# Mutations in a minibinder against GDP-mannose pyrophosphatase

The target was a bacterial GDP-mannose pyrophosphatase. Its site combined strand residues, many of them aromatic, with an adjoining helix and loops bearing basic side chains. All structures and binding effects here came from computation and are best read as plausible estimates, since nothing was measured.

Target sequence: MPNQRTLLYRGRIIDLGLELASLPNGQQISLEIVRHPGGAVIAAVDDKQQICLLHQYRHAAGGFIWEVPAGKLDPGESPFATAQRELAEEAGLRASHWTELGAIYSTPGFCDEILHLYLAQNLTATSRDPQPEEYLESYWFPLAKTLEWAHRGRIKDAKTLVILFRAAAALD

Starting binder, 84 residues: SSDEIKAVLKKMLEKLKEMLKKGEGDKEELDDLMELLIMIIDVIEANDPDFDIAGVAGSKLFQDILKVLGDSNFKDQLQDAISQ

Here is the predicted structure of the unmutated complex.
Amino acid sequence: MPNQRTLLYRGRIIDLGLELASLPNGQQISLEIVRHPGGAVIAAVDDKQQICLLHQYRHAAGGFIWEVPAGKLDPGESPFATAQRELAEEAGLRASHWTELGAIYSTPGFCDEILHLYLAQNLTATSRDPQPEEYLESYWFPLAKTLEWAHRGRIKDAKTLVILFRAAAALD
Amino acid sequence: SSDEIKAVLKKMLEKLKEMLKKGEGDKEELDDLMELLIMIIDVIEANDPDFDIAGVAGSKLFQDILKVLGDSNFKDQLQDAISQ
């Protein structure tokens, strides 16, 4: 039988619903599932091995956290087009060399968000144009230091942790 | 010089710590600003020749640190330290 969904809340970005799911053993269960459009995540690394980090306000986190540039897919937009757009909007950067770093689920226990990870190199400056609801500033740090901070628990954003290590491996 | 820059930044950090202990200002803002300053000091202690100290000193978040510390000469001290 197809899965059934009862919509509980339709938000501007996410939907929350109850979903009747069939497990591989045939058992039916009811799950609280958030549907999300997905996103792109960008490690922008310059020719001096500095990386762009954002000091971004996150209400759900209770304050500012450190993240790489990222944003949700617009309808009909590919993950790569999203990555280019979000890098320009949040960091004011364009890149001429792009490497795919794969994809991850952010929290598949209850949300279907898929994050597409990119390494961006050969950077040039452009105008920043963050969305009105975004409160963030960009900073440049040595990639090696950000890895140390990641290992020591100073970086708390999961997608940022993953892309820092994948970008470092790709640049090695 | 790198040593002079570290000295100024560590003084700024100590002032923020004093404000936090006295309950002055917004605790969450002070914690965020102290974290940035600790991260910058950490980078400078590593003596990375490619780290753009002048760019960081001009950032909005660093200017917020200077604003919270009030009308002090830290900005001038830091600019002098960077120029040497």

Each variant was built on and compared with the reference, the best design up to that point, beginning with the starting binder.

## A57T

Binder Ala57, in helix 3, had no steady contact with the target. Threonine was strongly disfavored by the calculation, which found no reliable binding pose. Branched threonine suits helices less well than alanine, but the contacts offered no explanation.

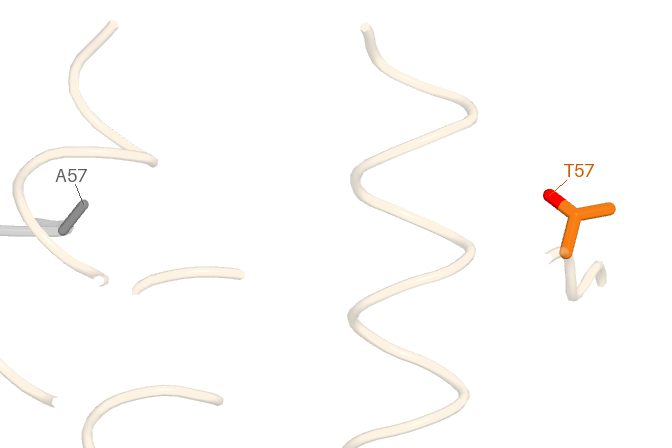
A57T overlaid on the reference pose, with the old side chain gray and the new one orange; target residues, blue in these close-ups, are too distant to appear. Throughout, dashed lines are the polar contacts of just the one model drawn; only those that persist from model to model count as bonds in the text.

## S1G/F62A

Neither the binder's terminal Ser1 nor Phe62 in helix 4 touched the target consistently. The variant was predicted to bind far more weakly and could not be placed with confidence. Removing a large ring may have loosened the binder's own packing, though the mutations were not separated.

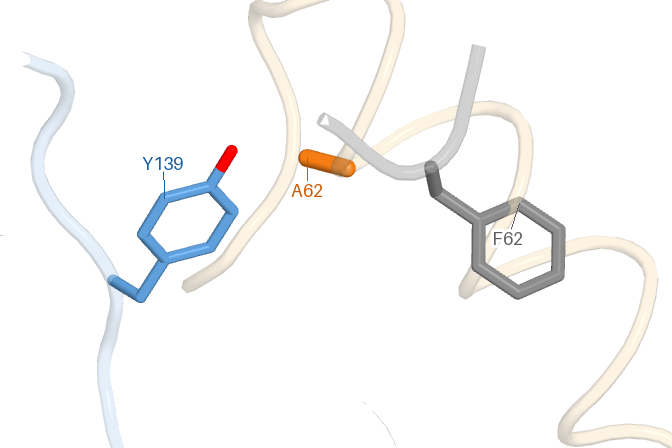
F62A overlaid on the reference pose, with target Tyr139.

## I5T/L78V

Binder Ile5 in helix 1 and Leu78 in helix 5 both lacked steady target contacts. The calculation heavily disfavored the pair and left the pose uncertain. Smaller side chains might have weakened the fold, but neither mutation could be singled out.

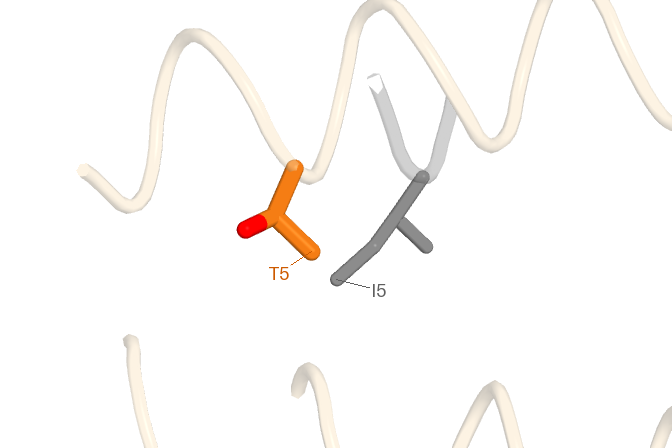
I5T overlaid on the reference pose, with no target residue in range.

## D42Q

Binder Asp42, in helix 2, formed a salt bridge with target Lys145 and a hydrogen bond to Trp149, while lying near the like-charged Glu148. With glutamine, predicted binding was much weaker and no dependable pose remained. Keeping the salt bridge probably mattered more than relieving the repulsion.

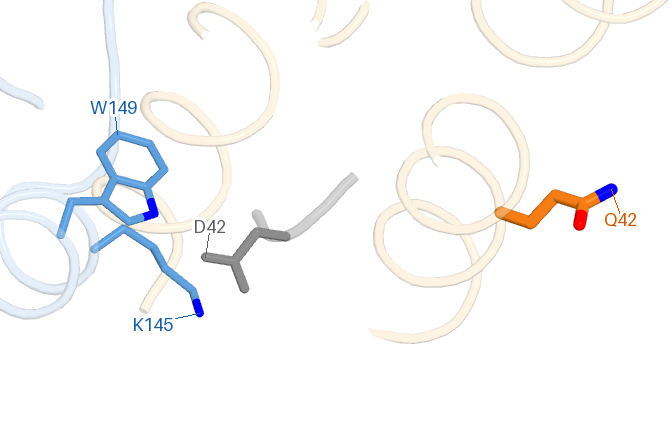
D42Q overlaid on the reference pose, with target Lys145 and Trp149.

## M39F/K60F

Binder Met39, in helix 2, nestled among target Trp66, Phe141, Trp149 and Arg154, while Lys60 in helix 4 rested against target Glu137. The two phenylalanines were sharply disfavored by the calculation, with no convincing pose. A rigid ring may have fitted poorly where flexible methionine sat, or losing the positive charge beside Glu137 may have hurt.

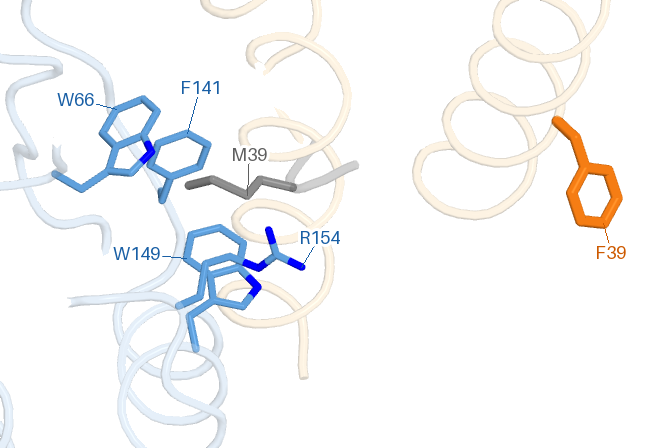
M39F overlaid on the reference pose, with target Trp66, Phe141, Trp149 and Arg154.

## E35K/F51G

Binder Glu35, in helix 2, hydrogen-bonded to target Trp66 and formed a salt bridge with Arg154. Phe51, in a binder loop, lay against target Phe141 and Pro142. Predicted binding fell steeply, and the pose became unreliable. Reversing the charge beside an arginine and deleting a hydrophobic contact were both plausible causes.

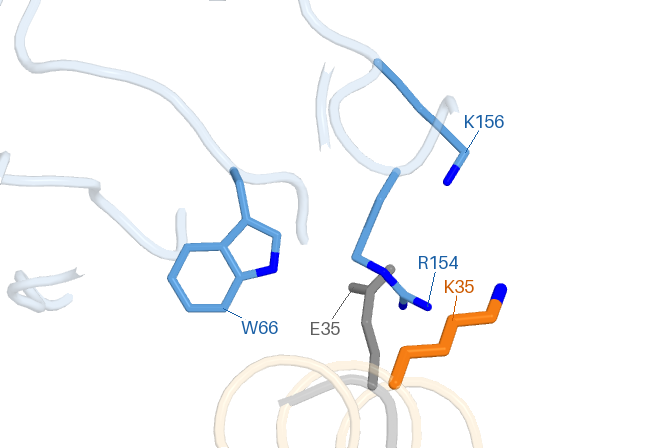
E35K overlaid on the reference pose, with target Trp66, Arg154 and Lys156.

## E35M

This mutation changed only binder Glu35, the partner of target Trp66 and Arg154. The variant was predicted to bind much more weakly and had no trustworthy pose. Methionine has similar reach but no charge, suggesting that the carboxylate itself was important.

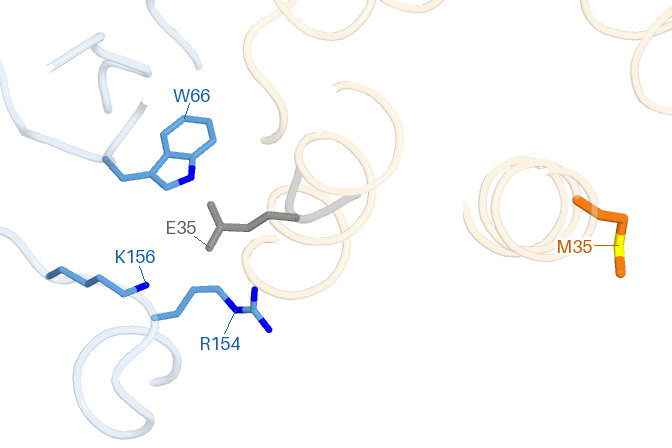
E35M overlaid on the reference pose, with target Trp66, Arg154 and Lys156.

## M39I/F62Y

Isoleucine replaced binder Met39 in the target's aromatic cluster, and tyrosine replaced Phe62, which had no regular target partner. The calculation strongly disfavored the combination and settled on no clear pose. Shorter, branched isoleucine may have filled the cluster poorly, although the added hydroxyl could also have contributed.

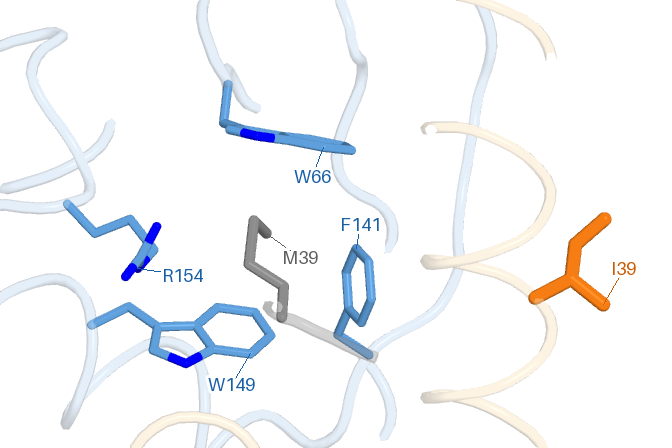
M39I overlaid on the reference pose, with target Trp66, Phe141, Trp149 and Arg154.

## L61M/F62W

Binder Leu61, in helix 4, leaned on target His55, Trp66 and Tyr139 and made a backbone hydrogen bond to Tyr139; neighboring Phe62 had no lasting contact. Far weaker binding was predicted, without a secure pose. Both replacements were hydrophobic, so altered shape was a likelier cause than polarity.

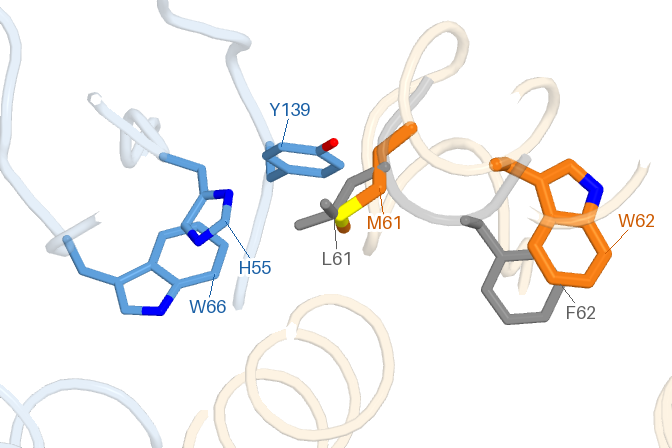
L61M/F62W overlaid on the reference pose, with target His55, Trp66 and Tyr139.

## E35R/F62L

Arginine replaced binder Glu35, which paired with target Trp66 and Arg154, and leucine replaced the noncontacting Phe62. This variant was heavily disfavored by the calculation and could not be positioned reliably. Repulsion from Arg154 would fit the earlier results at position 35, but F62L may have added to the loss.

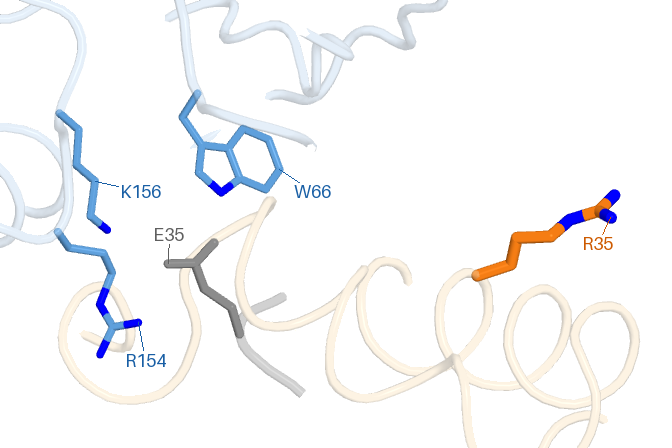
E35R overlaid on the reference pose, with target Trp66, Arg154 and Lys156.

## D50N/L78V

Binder Asp50, in a loop, lay against target Lys48, while Leu78 had no steady target contact. The variant was predicted to bind far more tightly and became the reference, carrying both mutations forward.

Asn50 still touched Lys48, Val78 remained off the interface, and binder Asp48 gained a hydrogen bond to target Gln50. Removing a charge near Asp48 may have let the acidic loop settle, but neither mutation was tried alone. Valine at position 78 was evidently tolerable in this combination.

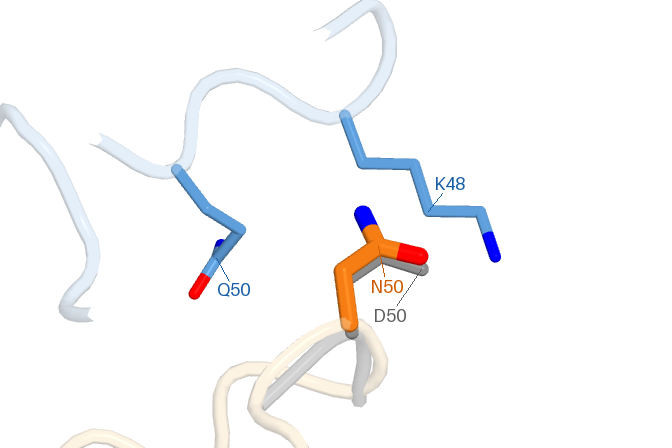
D50N with target Lys48 and Gln50.

## E35D/M39F

These mutations shortened binder Glu35, the partner of target Trp66 and Arg154, and put a ring in place of Met39 in the aromatic cluster. Relative to the new reference, predicted binding was much weaker, and no credible pose emerged. Aspartate kept the charge but may have lacked the reach, or phenylalanine may have crowded the cluster.

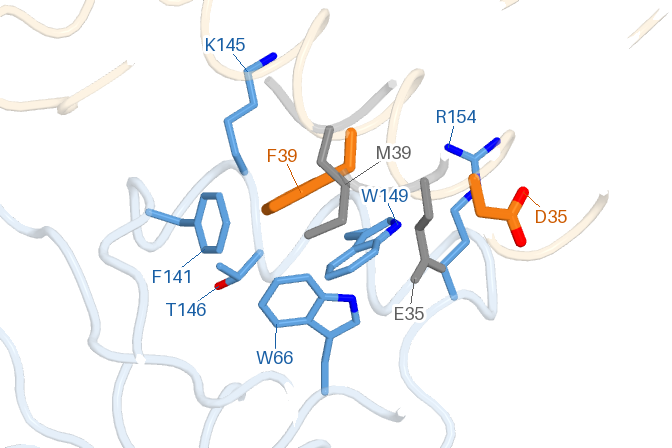
E35D/M39F with target Trp66, Phe141, Lys145, Thr146, Trp149 and Arg154.

## A46S

Binder Ala46, in helix 2, only grazed target Lys145. Serine was favored by the calculation, and this variant became the reference, retaining D50N/L78V. Ser46 touched Lys145 just as lightly, so the contacts did not explain the gain. A small polar group may simply have suited this edge of the interface.

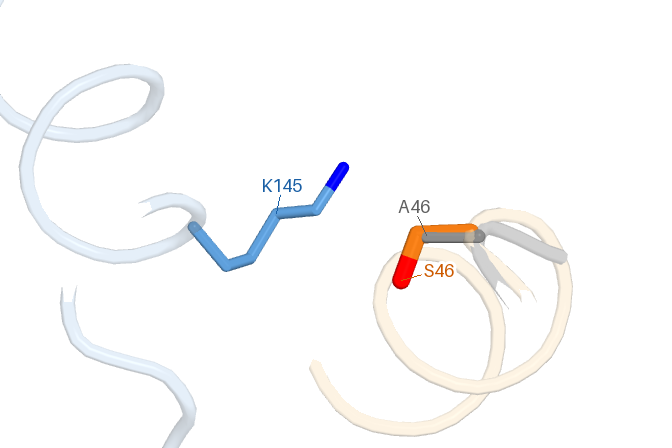
A46S with target Lys145.

## D32Y

In the reference, binder Asp32 in helix 2 rested on target Phe64. Tyrosine there was strongly disfavored by the calculation. Tyr32 contacted both Phe64 and His55, and binder Leu36 also reached His55, but binder Leu61 lost its contact with that histidine. The bulky ring probably rearranged the packing at the expense of a better fit.

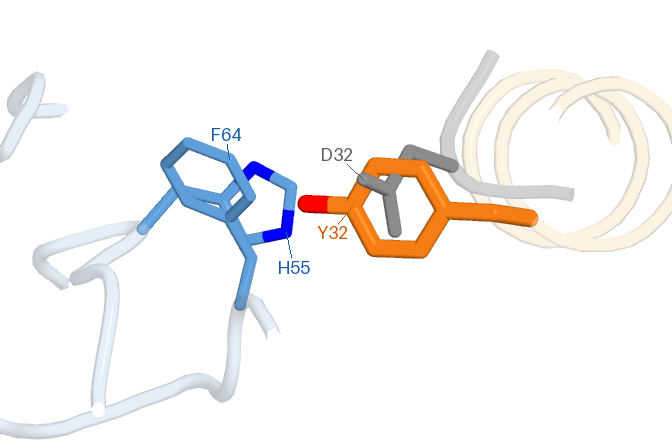
D32Y with target His55 and Phe64.

## E35M/I38V

Binder Glu35 engaged target Trp66 and Arg154, while Ile38, on the same helix, just brushed Arg154. The pair was predicted to bind far more weakly.

Met35 made only glancing contact with Trp66 and Arg154, and Val38 remained peripheral. Binder Met39 lost its packing against Arg154, while Asp32 gained a hydrogen bond to target His55. Losing the glutamate's polar bonds was the likely main cause, consistent with E35M alone.

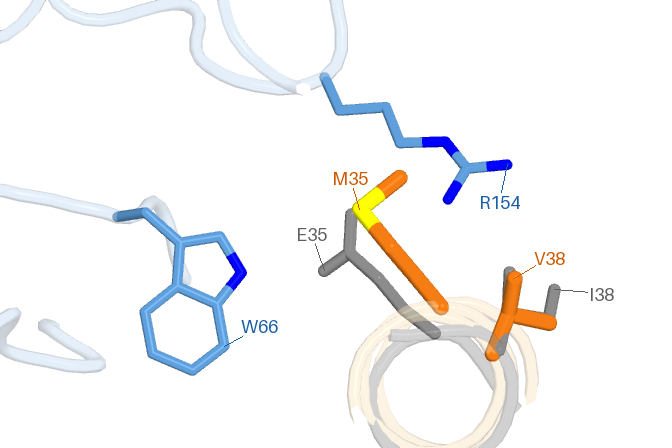
E35M/I38V with target Trp66 and Arg154.

## A57T/D76K

Neither binder Ala57 nor Asp76, in helix 5, contacted the target steadily. Predicted binding was essentially unchanged, and the reference was kept. Both new side chains stayed off the interface, though binder Ser59 gained a hydrogen bond to target Tyr139.

A57T alone had been very costly in the starting binder. Either D76K compensated here, or the starting design was so marginal that even remote mutations unsettled it. The latter would call for caution in interpreting the early losses.

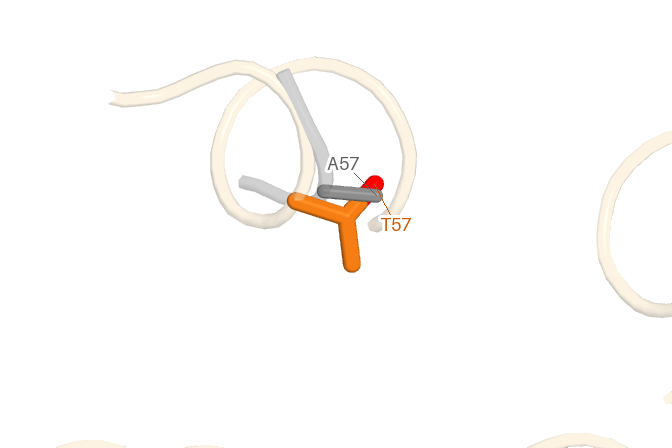
A57T, with no target residue close enough to draw.

## The final design and the target's preferences

The best design carried A46S/D50N/L78V. It was predicted to bind far more tightly than the starting binder, with a confidently modelled interface.

Final sequence: SSDEIKAVLKKMLEKLKEMLKKGEGDKEELDDLMELLIMIIDVIESNDPNFDIAGVAGSKLFQDILKVLGDSNFKDQVQDAISQ

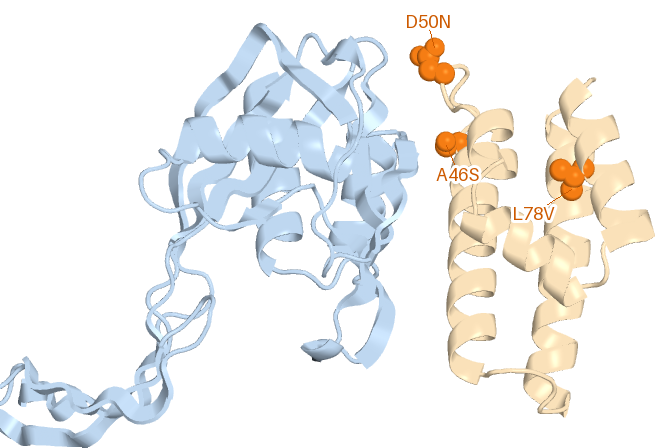
The final complex, with the target pale blue, the binder pale orange and the side chains changed from the start as orange spheres.

The predictions favored a binder helix with acidic residues flanking a hydrophobic center. Glu35 served target Trp66 and Arg154, and Asp42 served Lys145 and Trp149; single mutations supported keeping both carboxylates. Between them, flexible Met39 fitted the aromatic cluster, although its replacements were only tried in pairs.

Binder Leu36, Val43, Phe51 and Leu61 supplied further hydrophobic packing, against target Trp66, Pro142, Phe141 and Tyr139 respectively. At the edges, the calculation favored serine at binder position 46 and, together with Val78, asparagine at 50, where nearby Asp48 bonded to target Gln50.

The predictions argued against neutral or positive side chains at binder position 35, loss of the acid at 42, and a bulky ring at 32. Every variant that altered Met39 or Phe62 was also disfavored, so both are best kept until tested alone.